# Side-chain substitutions in a minibinder for a PadR-like protein

The target is a transcriptional regulator PadR-like family protein from Chloroflexota.

Target sequence: MPRGRGPGRGAGRGGPGHGFRGGACPRRINRFLEPCLLLLLRGDASHGYNLLEALGQFGFAPGSVDASVVYRVLREMEESGWVSSCWDTAGSGPPRRVYTVTADGEGYLAAWVNDLRSTRDELEQFIAAYARQDGDRAGSDTP

Starting binder sequence: SKEMSEKEISDDFEIIMTIISDIASMKEKGQPGAEDLIEIAKEMLSDLKNRNPKNPTAKELYEIALSALKKVQ

Folding the sequences together gives this model.
């Protein structure tokens, strides 16, 4: 059973399983960029560079994600029907690309959140078991 | 590297044009980081041209994107 993974994982960016970039731990979340971008597009994040900076709140270190990857993932999510975009030409400057999360994208994001909740609960159970054992060894109170 | 498919050419062109629009917006608002995006756009433009030397669609899209990039530099 996959841990910390949302629907549609397997063909992720940054390489699955083998050769995890920068990590000794195999529990990195594959394709996590997709739900992060969907969530940010629902909020007040507006454009590609702002999205890149906002990824830091989800644990992406500065420079760990190439900006071109963000734009490619946005286009791929559009092809999957999870976002739509159009060129906004109403202003006096160059056209602007505007992204909107679709109903299918909302459903995909919701499925991701459900899977993440499951993973969180499993991790909390592991951490709690460790803490109970450590408390027993140190003579601290036990529940 | 290998010649791009028509879909890959179209996708990269749209990405480049989106990056260029973000550069323009960042400069208008005085936001830092535009130079990083300029470099990425240049790299993608170079790939579009160099990987597709005989493709007339790629040549046309390259010229459109190059012109747009010059306007925001």
């Amino acid at each position: 059973m996959p841990r910390g993974r949302g629907p549609g994982r397997g063909a992720g960016r940054g390489g699955p399983g083998h050769g995890f970039r920068g990590g000794a731990c195999p529990r990195r979340i594959n394709r996590f960029l997709e739900p992060c971008l969907l969530l940010l597009l629902r909020g007040d994040a507006s454009h590609g560079y702002n999205l890149l900076e906002a990824l830091g709140q989800f644990g992406f270190a500065p420079g760990s994600v190439d900006a071109s990857v963000v734009y490619r993932v946005l286009r791929e999510m559009e092809e999957s029907g999870w976002v739509s975009s159009c060129w906004d030409t109403a202003g006096s400057g160059p056209p602007r690309r505007v992204y909107t999360v679709t109903a299918d994208g909302e459903g995909y994001l919701a499925a991701w959140v459900n899977d993440l909740r499951s993973t969180r609960d499993e991790l909390e159970q592991f951490i709690a078991a460790y803490a109970r054992q450590d408390g027993d060894r140190a003579g601290s109170d036990t529940p | 590297s290998k010649e791009m498919s028509e879909k890959e050419i179209s996708d990269d062109f749209e990405i480049i044009m989106t990056i260029i629009s973000d550069i323009a917006s960042m400069k208008e608002k005085g936001q830092p980081g535009a130079e990083d995006l300029i470099e990425i756009a240049k790299e993608m433009l170079s790939d579009l041209k160099n990987r597709n030397p005989k493709n007339p669609t790629a040549k046309e899209l390259y010229e459109i994107a190059l012109s747009a990039l010059k306007k925001v530099q």

All structures and binding effects described here, however plausible, are computed predictions rather than measurements.

## Step 1: Glutamate at 11, tyrosine at 14, threonine at 21

For this binder, glutamate in place of Asp11, tyrosine in place of Glu14 and threonine in place of Ser21 are predicted to hinder binding greatly. All lie on helix 1. Glu11 keeps the salt bridge to target Arg75, and Thr21 adds contact with target Pro95, but Tyr14 trades a salt bridge to target Arg97 for packing and a hydrogen bond. The lost charge pair is a plausible cause, though not isolated. The starting design remains the parent, the best design so far.

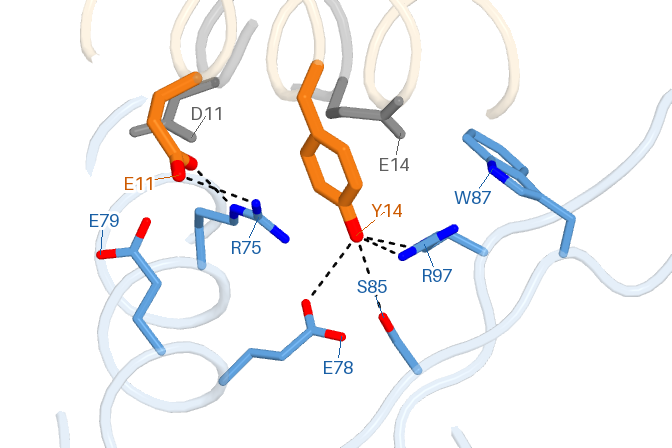
Tyrosine in place of Glu14 and glutamate in place of Asp11, with old side chains gray, new ones orange and target residues, including Arg75 and Arg97, blue. Only one of the repeated predictions is pictured each time, with dashes for its possible hydrogen bonds; a bond that most other predictions lack is treated as absent in the text.

## Step 2: Glutamine at 14, isoleucine at 26

The change is glutamine in place of Glu14 and isoleucine in place of Met26, and the predicted hold on the target is looser. Glutamine resembles glutamate in shape and still rests against target Arg75, but it lacks the charge to pair with Arg97. Ile26 keeps contact with target Tyr49 and adds His47. Suspicion again falls on the missing salt bridge, although either substitution could be responsible.

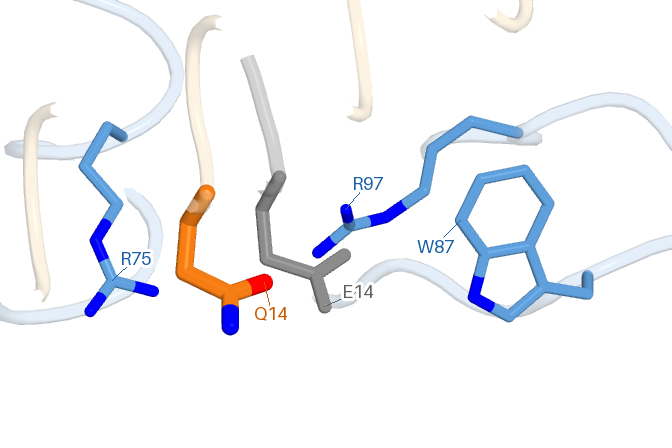
Glutamine in place of Glu14, near target Arg75, Trp87 and Arg97.

## Step 3: Glycine at 26

Modeled here is glycine in place of Met26, and it appears to impair binding. Methionine reaches from helix 1 to target Tyr49, whereas glycine makes no lasting contact. The binder's loop residues Gln31 and Pro32 engage that tyrosine instead, apparently without making up for the nonpolar side chain.

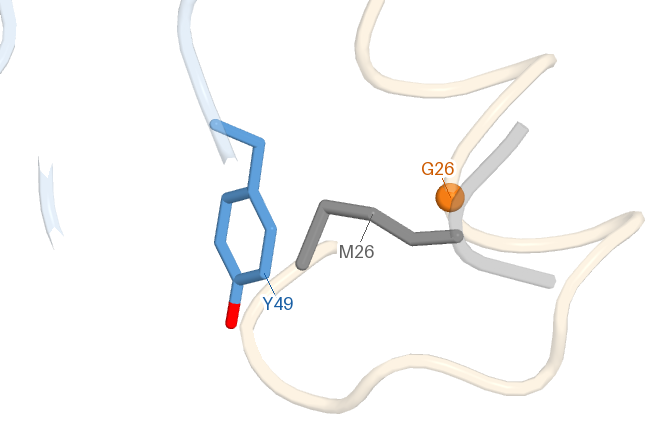
Glycine in place of Met26, beside target Tyr49.

## Step 4: Tryptophan at 19, tyrosine at 37

Tryptophan in place of Ile19 and tyrosine in place of Leu37 are predicted to hinder binding severely. In the parent, Ile19 on helix 1 meets target Tyr71, and Leu37 on helix 2 meets target Tyr49. The larger rings may not fit, but the variant cannot be placed reliably on the target, so crowding remains a guess.

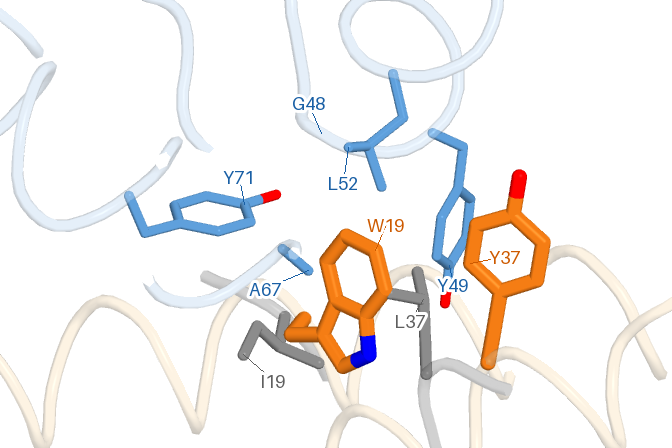
Tryptophan in place of Ile19 and tyrosine in place of Leu37, near target Tyr49 and Tyr71.

## Step 5: Glycine at 21

With glycine in place of Ser21, the computed hold is tighter. Serine lies against target Trp87, while glycine only grazes target Pro94, Pro95 and Arg96. Elsewhere, binder Val72 gains contact with Pro94, and binder Gln31 loses its hydrogen bond to target Asn50. Glycine usually costs helix stability, but here the absence of a side chain may let the target's proline loop settle more comfortably. This variant becomes the parent.

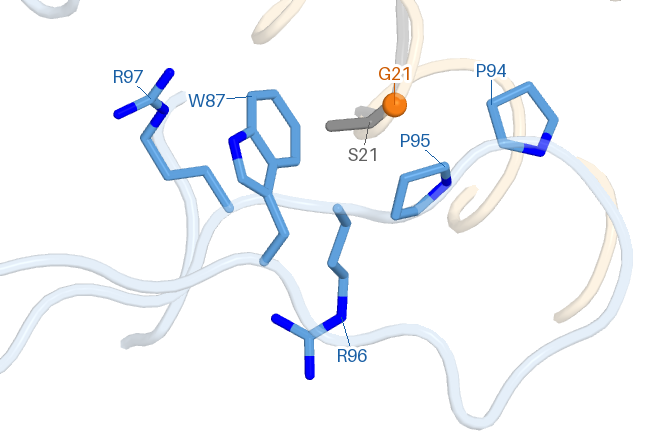
Glycine in place of Ser21, near target Trp87, Pro94, Pro95 and Arg96.

## Step 6: Alanine at 18 and 25

This model has alanine in place of both Thr18 and Ser25, and the pair appears to enhance binding. Ala18 gives up a hydrogen bond to target Arg97 but still sits against it and Tyr71. Ala25 makes firm contact with target Arg96, which serine only brushes, and binder Asp22 gains a salt bridge to that arginine. Small, helix-favoring side chains may seat helix 1 better, though neither can take the credit alone. Both are carried forward.

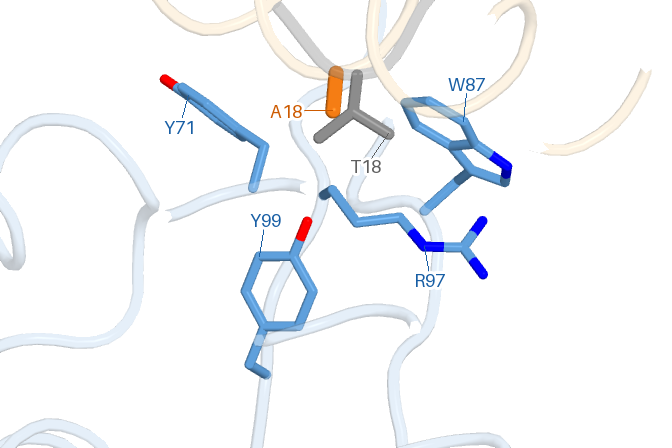
Alanine in place of Thr18, near target Tyr71, Trp87 and Arg97.

## Step 7: Glutamine at 28

For this binder, glutamine in place of Glu28 is predicted to be binding-neutral. Late in helix 1, glutamate has no steady partner and glutamine only skims target Ser92, so there seems little to gain or lose. The parent keeps Glu28.

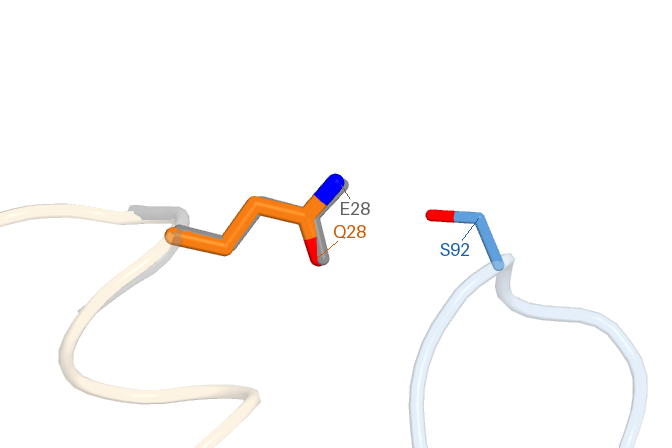
Glutamine in place of Glu28, beside target Ser92.

## Step 8: Histidine at 22, glycine at 28

The change is histidine in place of Asp22 and glycine in place of Glu28, and the predicted hold is far looser. Asp22 hydrogen-bonds to the backbone of target Gly48 and Tyr49 and to target Tyr71, besides pairing with Arg96. A bulkier, mostly neutral histidine is unlikely to reproduce this network. That is an inference, since the variant has no dependable bound structure and glycine may also weaken the helix.

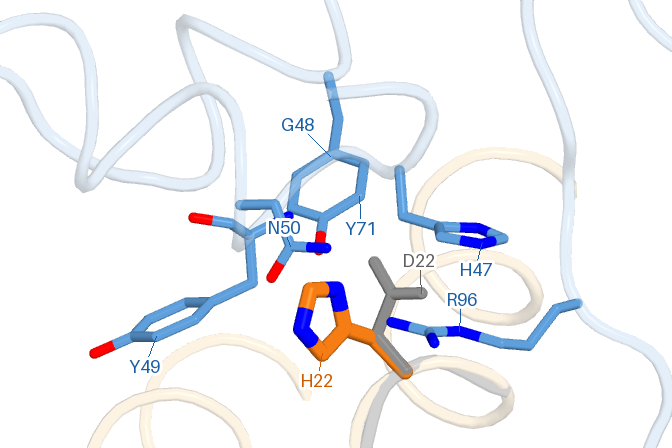
Histidine in place of Asp22, overlaid on the parent's pose, near target Gly48, Tyr49, Tyr71 and Arg96.

## Step 9: Tyrosine at 11, alanine at 20

Modeled next are tyrosine in place of Asp11 and alanine in place of Ile20, which appear to impair binding. Tyr11 lies against target Arg75 and Glu79, removing a like-charge encounter with the glutamate but also the salt bridge to the arginine. Ala20 scarcely reaches target Pro94, against which isoleucine rests. Either loss could contribute.

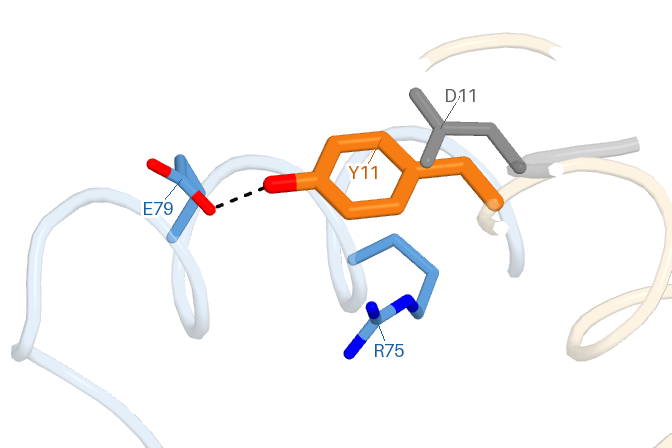
Tyrosine in place of Asp11, near target Arg75 and Glu79.

## Step 10: Alanine at 15

Alanine in place of Ile15 is predicted to hinder binding greatly. Isoleucine extends from helix 1 across target Tyr71 and Arg72, while alanine reaches only the tyrosine. In this parent, the lost nonpolar surface seems to outweigh a new contact between binder Met44 and target Ser68.

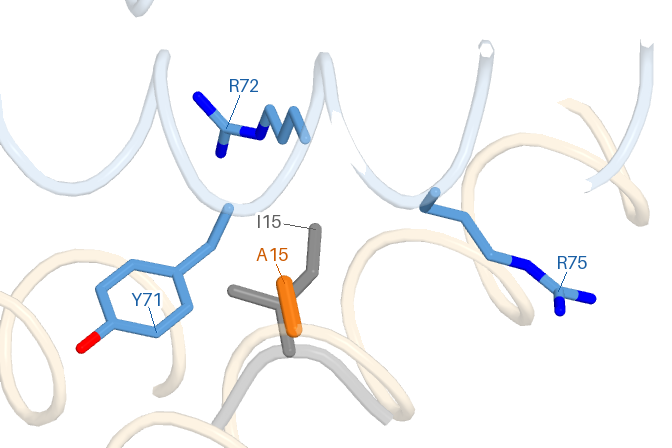
Alanine in place of Ile15, near target Tyr71, Arg72 and Arg75.

## Step 11: Lysine at 21, tyrosine at 25

With lysine in place of Gly21 and tyrosine in place of Ala25, the computed hold is much looser. Lys21 finds target Trp87 and Tyr25 stays on target Arg96, but their neighbors suffer. Binder Ala18 leaves target Tyr71, Ile20 leaves target Pro94, and Asp22 loses its hydrogen bond to target Gly48. The added bulk probably props helix 1 away from the surface.

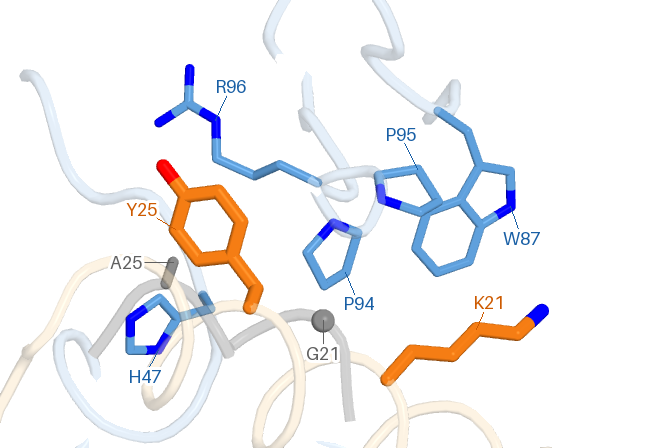
Lysine in place of Gly21 and tyrosine in place of Ala25, near target Trp87 and Arg96.

## Step 12: Valine at 20

What is modeled here is valine in place of Ile20, and it appears to leave binding essentially unaffected. Valine is shorter but similarly branched and nonpolar, and it preserves the contact with target Pro94. The parent retains isoleucine.

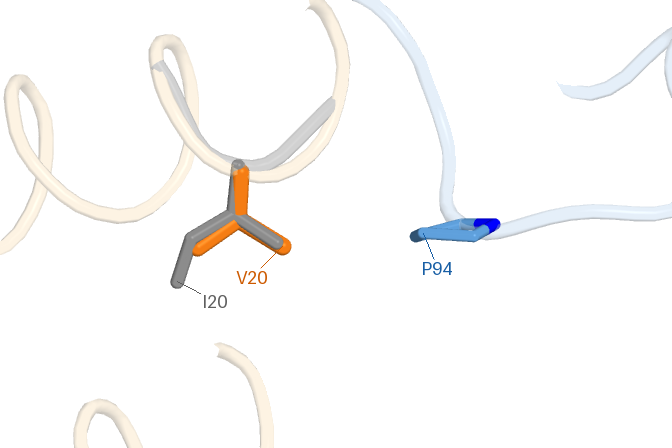
Valine in place of Ile20, beside target Pro94.

## Step 13: Asparagine at 11, tyrosine at 13, alanine at 33

Asparagine in place of Asp11, tyrosine in place of Phe13 and alanine in place of Gly33 are together predicted to be binding-neutral. Asn11 hydrogen-bonds to target Arg75 and Glu79, shedding both a salt bridge and a repulsion, which may roughly cancel. Position 13 stays clear of the target. Ala33, in the loop, settles on target Tyr49, while binder Ile20 loses target Pro94. The parent is unchanged.

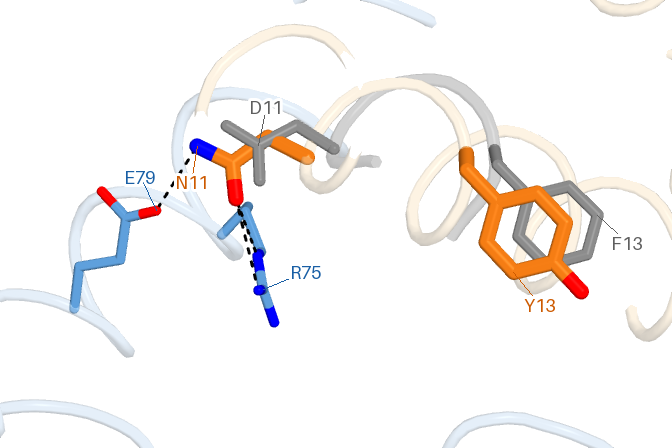
Asparagine in place of Asp11 and tyrosine in place of Phe13, with target Arg75 and Glu79.

## Step 14: Glutamine at 14, phenylalanine at 20, leucine at 24

The change is glutamine in place of Glu14, phenylalanine in place of Ile20 and leucine in place of Ala24, and the predicted hold is far looser. Gln14 forfeits the salt bridge to target Arg97 and the packing against Arg75. Leu24 still meets target Pro94, but binder Phe20 and Val72 do not. The damage may be shared between the two sites.

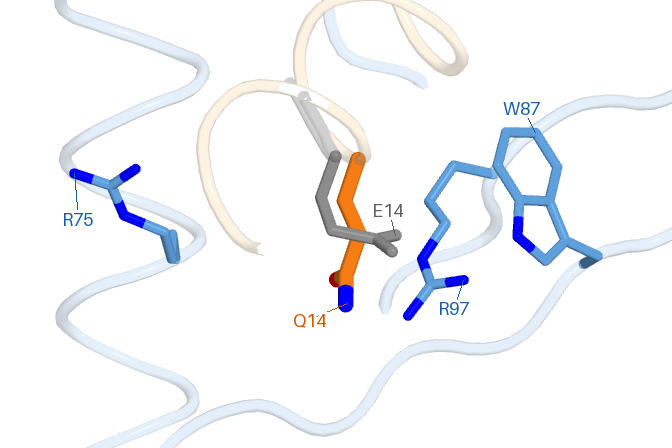
Glutamine in place of Glu14, with target Arg75, Trp87 and Arg97.

## Step 15: Histidine at 15

In the model, histidine in place of Ile15 appears to impair binding severely. A rigid, polar ring may be poorly suited to the space that isoleucine fills beside target Tyr71 and Arg72. No trustworthy bound arrangement emerges, so there are no new contacts to test this explanation.

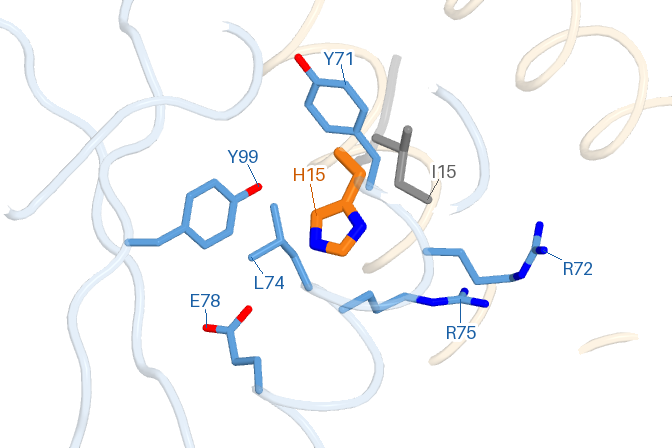
Histidine in place of Ile15, near target Tyr71, Arg72 and Arg75.

## Step 16: Valine at 19, tyrosine at 22

For this binder, valine in place of Ile19 and tyrosine in place of Asp22 are predicted to hinder binding greatly. Both parent residues engage target Tyr71, and the variant's position on the target is uncertain. As in step 8, replacing a compact, hydrogen-bonded carboxylate with a ring is the likelier cause, though shortening residue 19 may contribute.

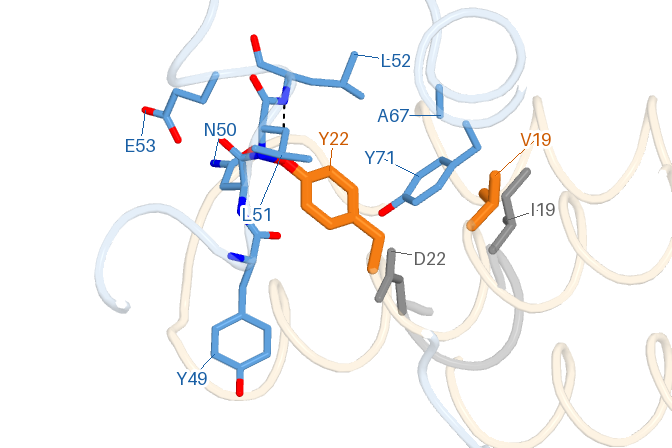
Tyrosine in place of Asp22 and valine in place of Ile19, near target Tyr49, Ala67 and Tyr71.

## Step 17: Leucine at 24

With leucine in place of Ala24 as the only substitution, the computed hold is looser. Leucine keeps alanine's contact with target Pro94 and adds Gly93, so the contacts alone do not explain the result. This target loop may simply fit better against a small side chain.

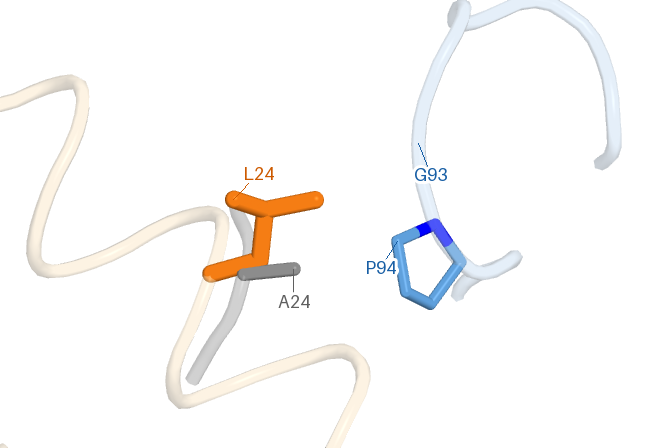
Leucine in place of Ala24, beside target Gly93 and Pro94.

## Step 18: Asparagine at 11, alanine at 15, threonine at 40

Modeled together, asparagine in place of Asp11, alanine in place of Ile15 and threonine in place of Ile40 appear to enhance binding. Asn11 exchanges the salt bridge to target Arg75 for a hydrogen bond and removes the repulsion with Glu79. Ala15 again touches only target Tyr71. On helix 2, Thr40 keeps isoleucine's contacts with target Ala67 and Ser68, and binder Met44 also reaches that serine.

Ala15 alone is strongly unfavorable in step 10, and Asn11 belongs to a neutral set in step 13, so context evidently matters. Perhaps shrinking positions 15 and 40 together lets both helices settle against the target, but the contacts do not establish this. All three substitutions pass into the new parent.

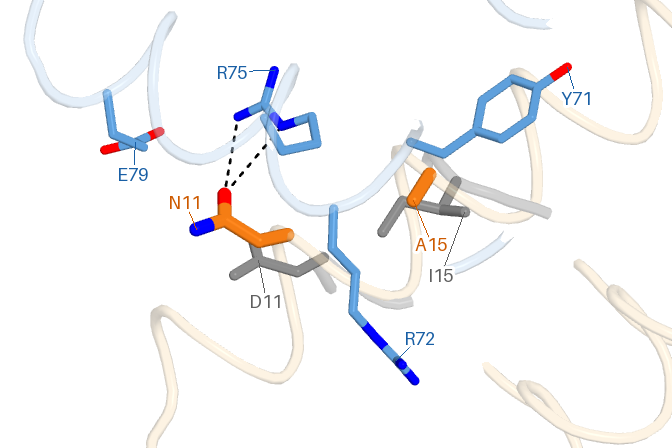
Asparagine in place of Asp11 and alanine in place of Ile15, near target Tyr71, Arg72, Arg75 and Glu79.

## Step 19: Glutamate at 12, threonine at 18, asparagine at 31

Glutamate in place of Asp12, threonine in place of Ala18 and asparagine in place of Gln31 are predicted to hinder binding. Glu12 preserves the salt bridge to target Arg72, Thr18 regains its hydrogen bond to target Arg97, and loop residue 31 stays at the margin. No obvious loss explains the outcome, although it agrees with the preference for a small residue 18 suggested by step 6. The parent stands.

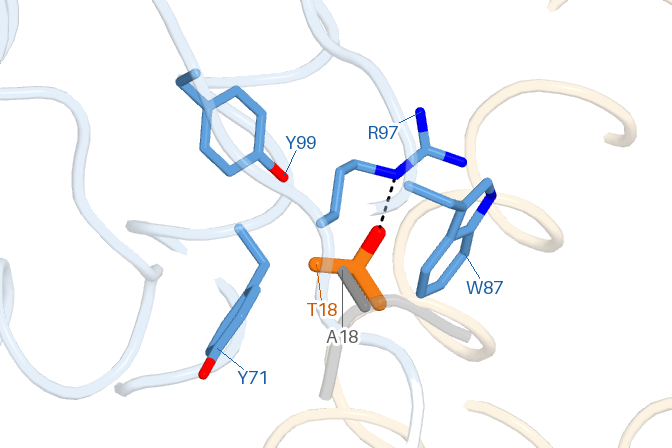
Threonine in place of Ala18, near target Tyr71, Trp87 and Arg97.

## The final design and what the target favors

The best design is the product of step 18, predicted to bind far better than the starting one. It carries Asn11, Ala15, Ala18, Gly21, Ala25 and Thr40.

Final binder sequence: SKEMSEKEISNDFEAIMAIIGDIAAMKEKGQPGAEDLIETAKEMLSDLKNRNPKNPTAKELYEIALSALKKVQ

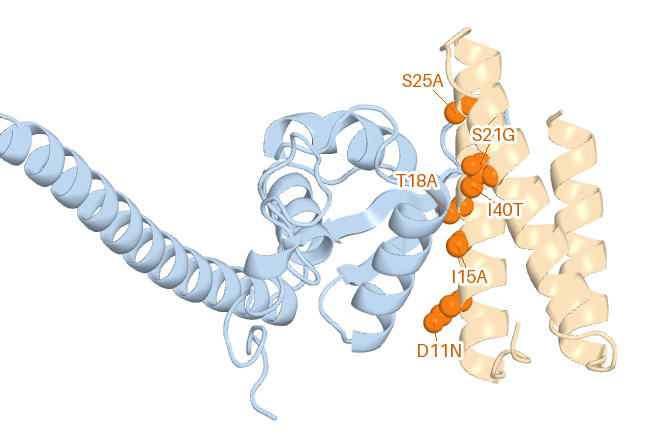
The final complex, with the target pale blue, the binder pale orange and side chains that differ from the start as orange spheres.

The predictions favor a binder whose first helix presents carboxylates to the target's arginines. Asp22 joins target Arg96, Tyr71 and the backbone of Gly48 and Tyr49, while Glu14 pairs with target Arg97 and Asp12 with target Arg72. Every variant lacking Glu14 or Asp22 fares worse, though always with other substitutions present. At position 11, close to both target Arg75 and Glu79, neutral asparagine is accepted.

They also favor medium-sized nonpolar side chains on the target's aromatic rings, with Met17 on Trp87, Ile19 on Tyr71, and Met26 and Leu37 on Tyr49. Binder positions 18, 21, 24 and 25, facing the target stretch from Pro94 to Arg97, do best as alanine or glycine. Position 15 prefers isoleucine to either single replacement tried, and alanine succeeds there only alongside Asn11 and Thr40.

The predictions argue against adding bulk to that row of small residues, stripping the side chain from Met26, or introducing rings at positions 14, 15, 19 and 22, although most of those rings are tested only in combination.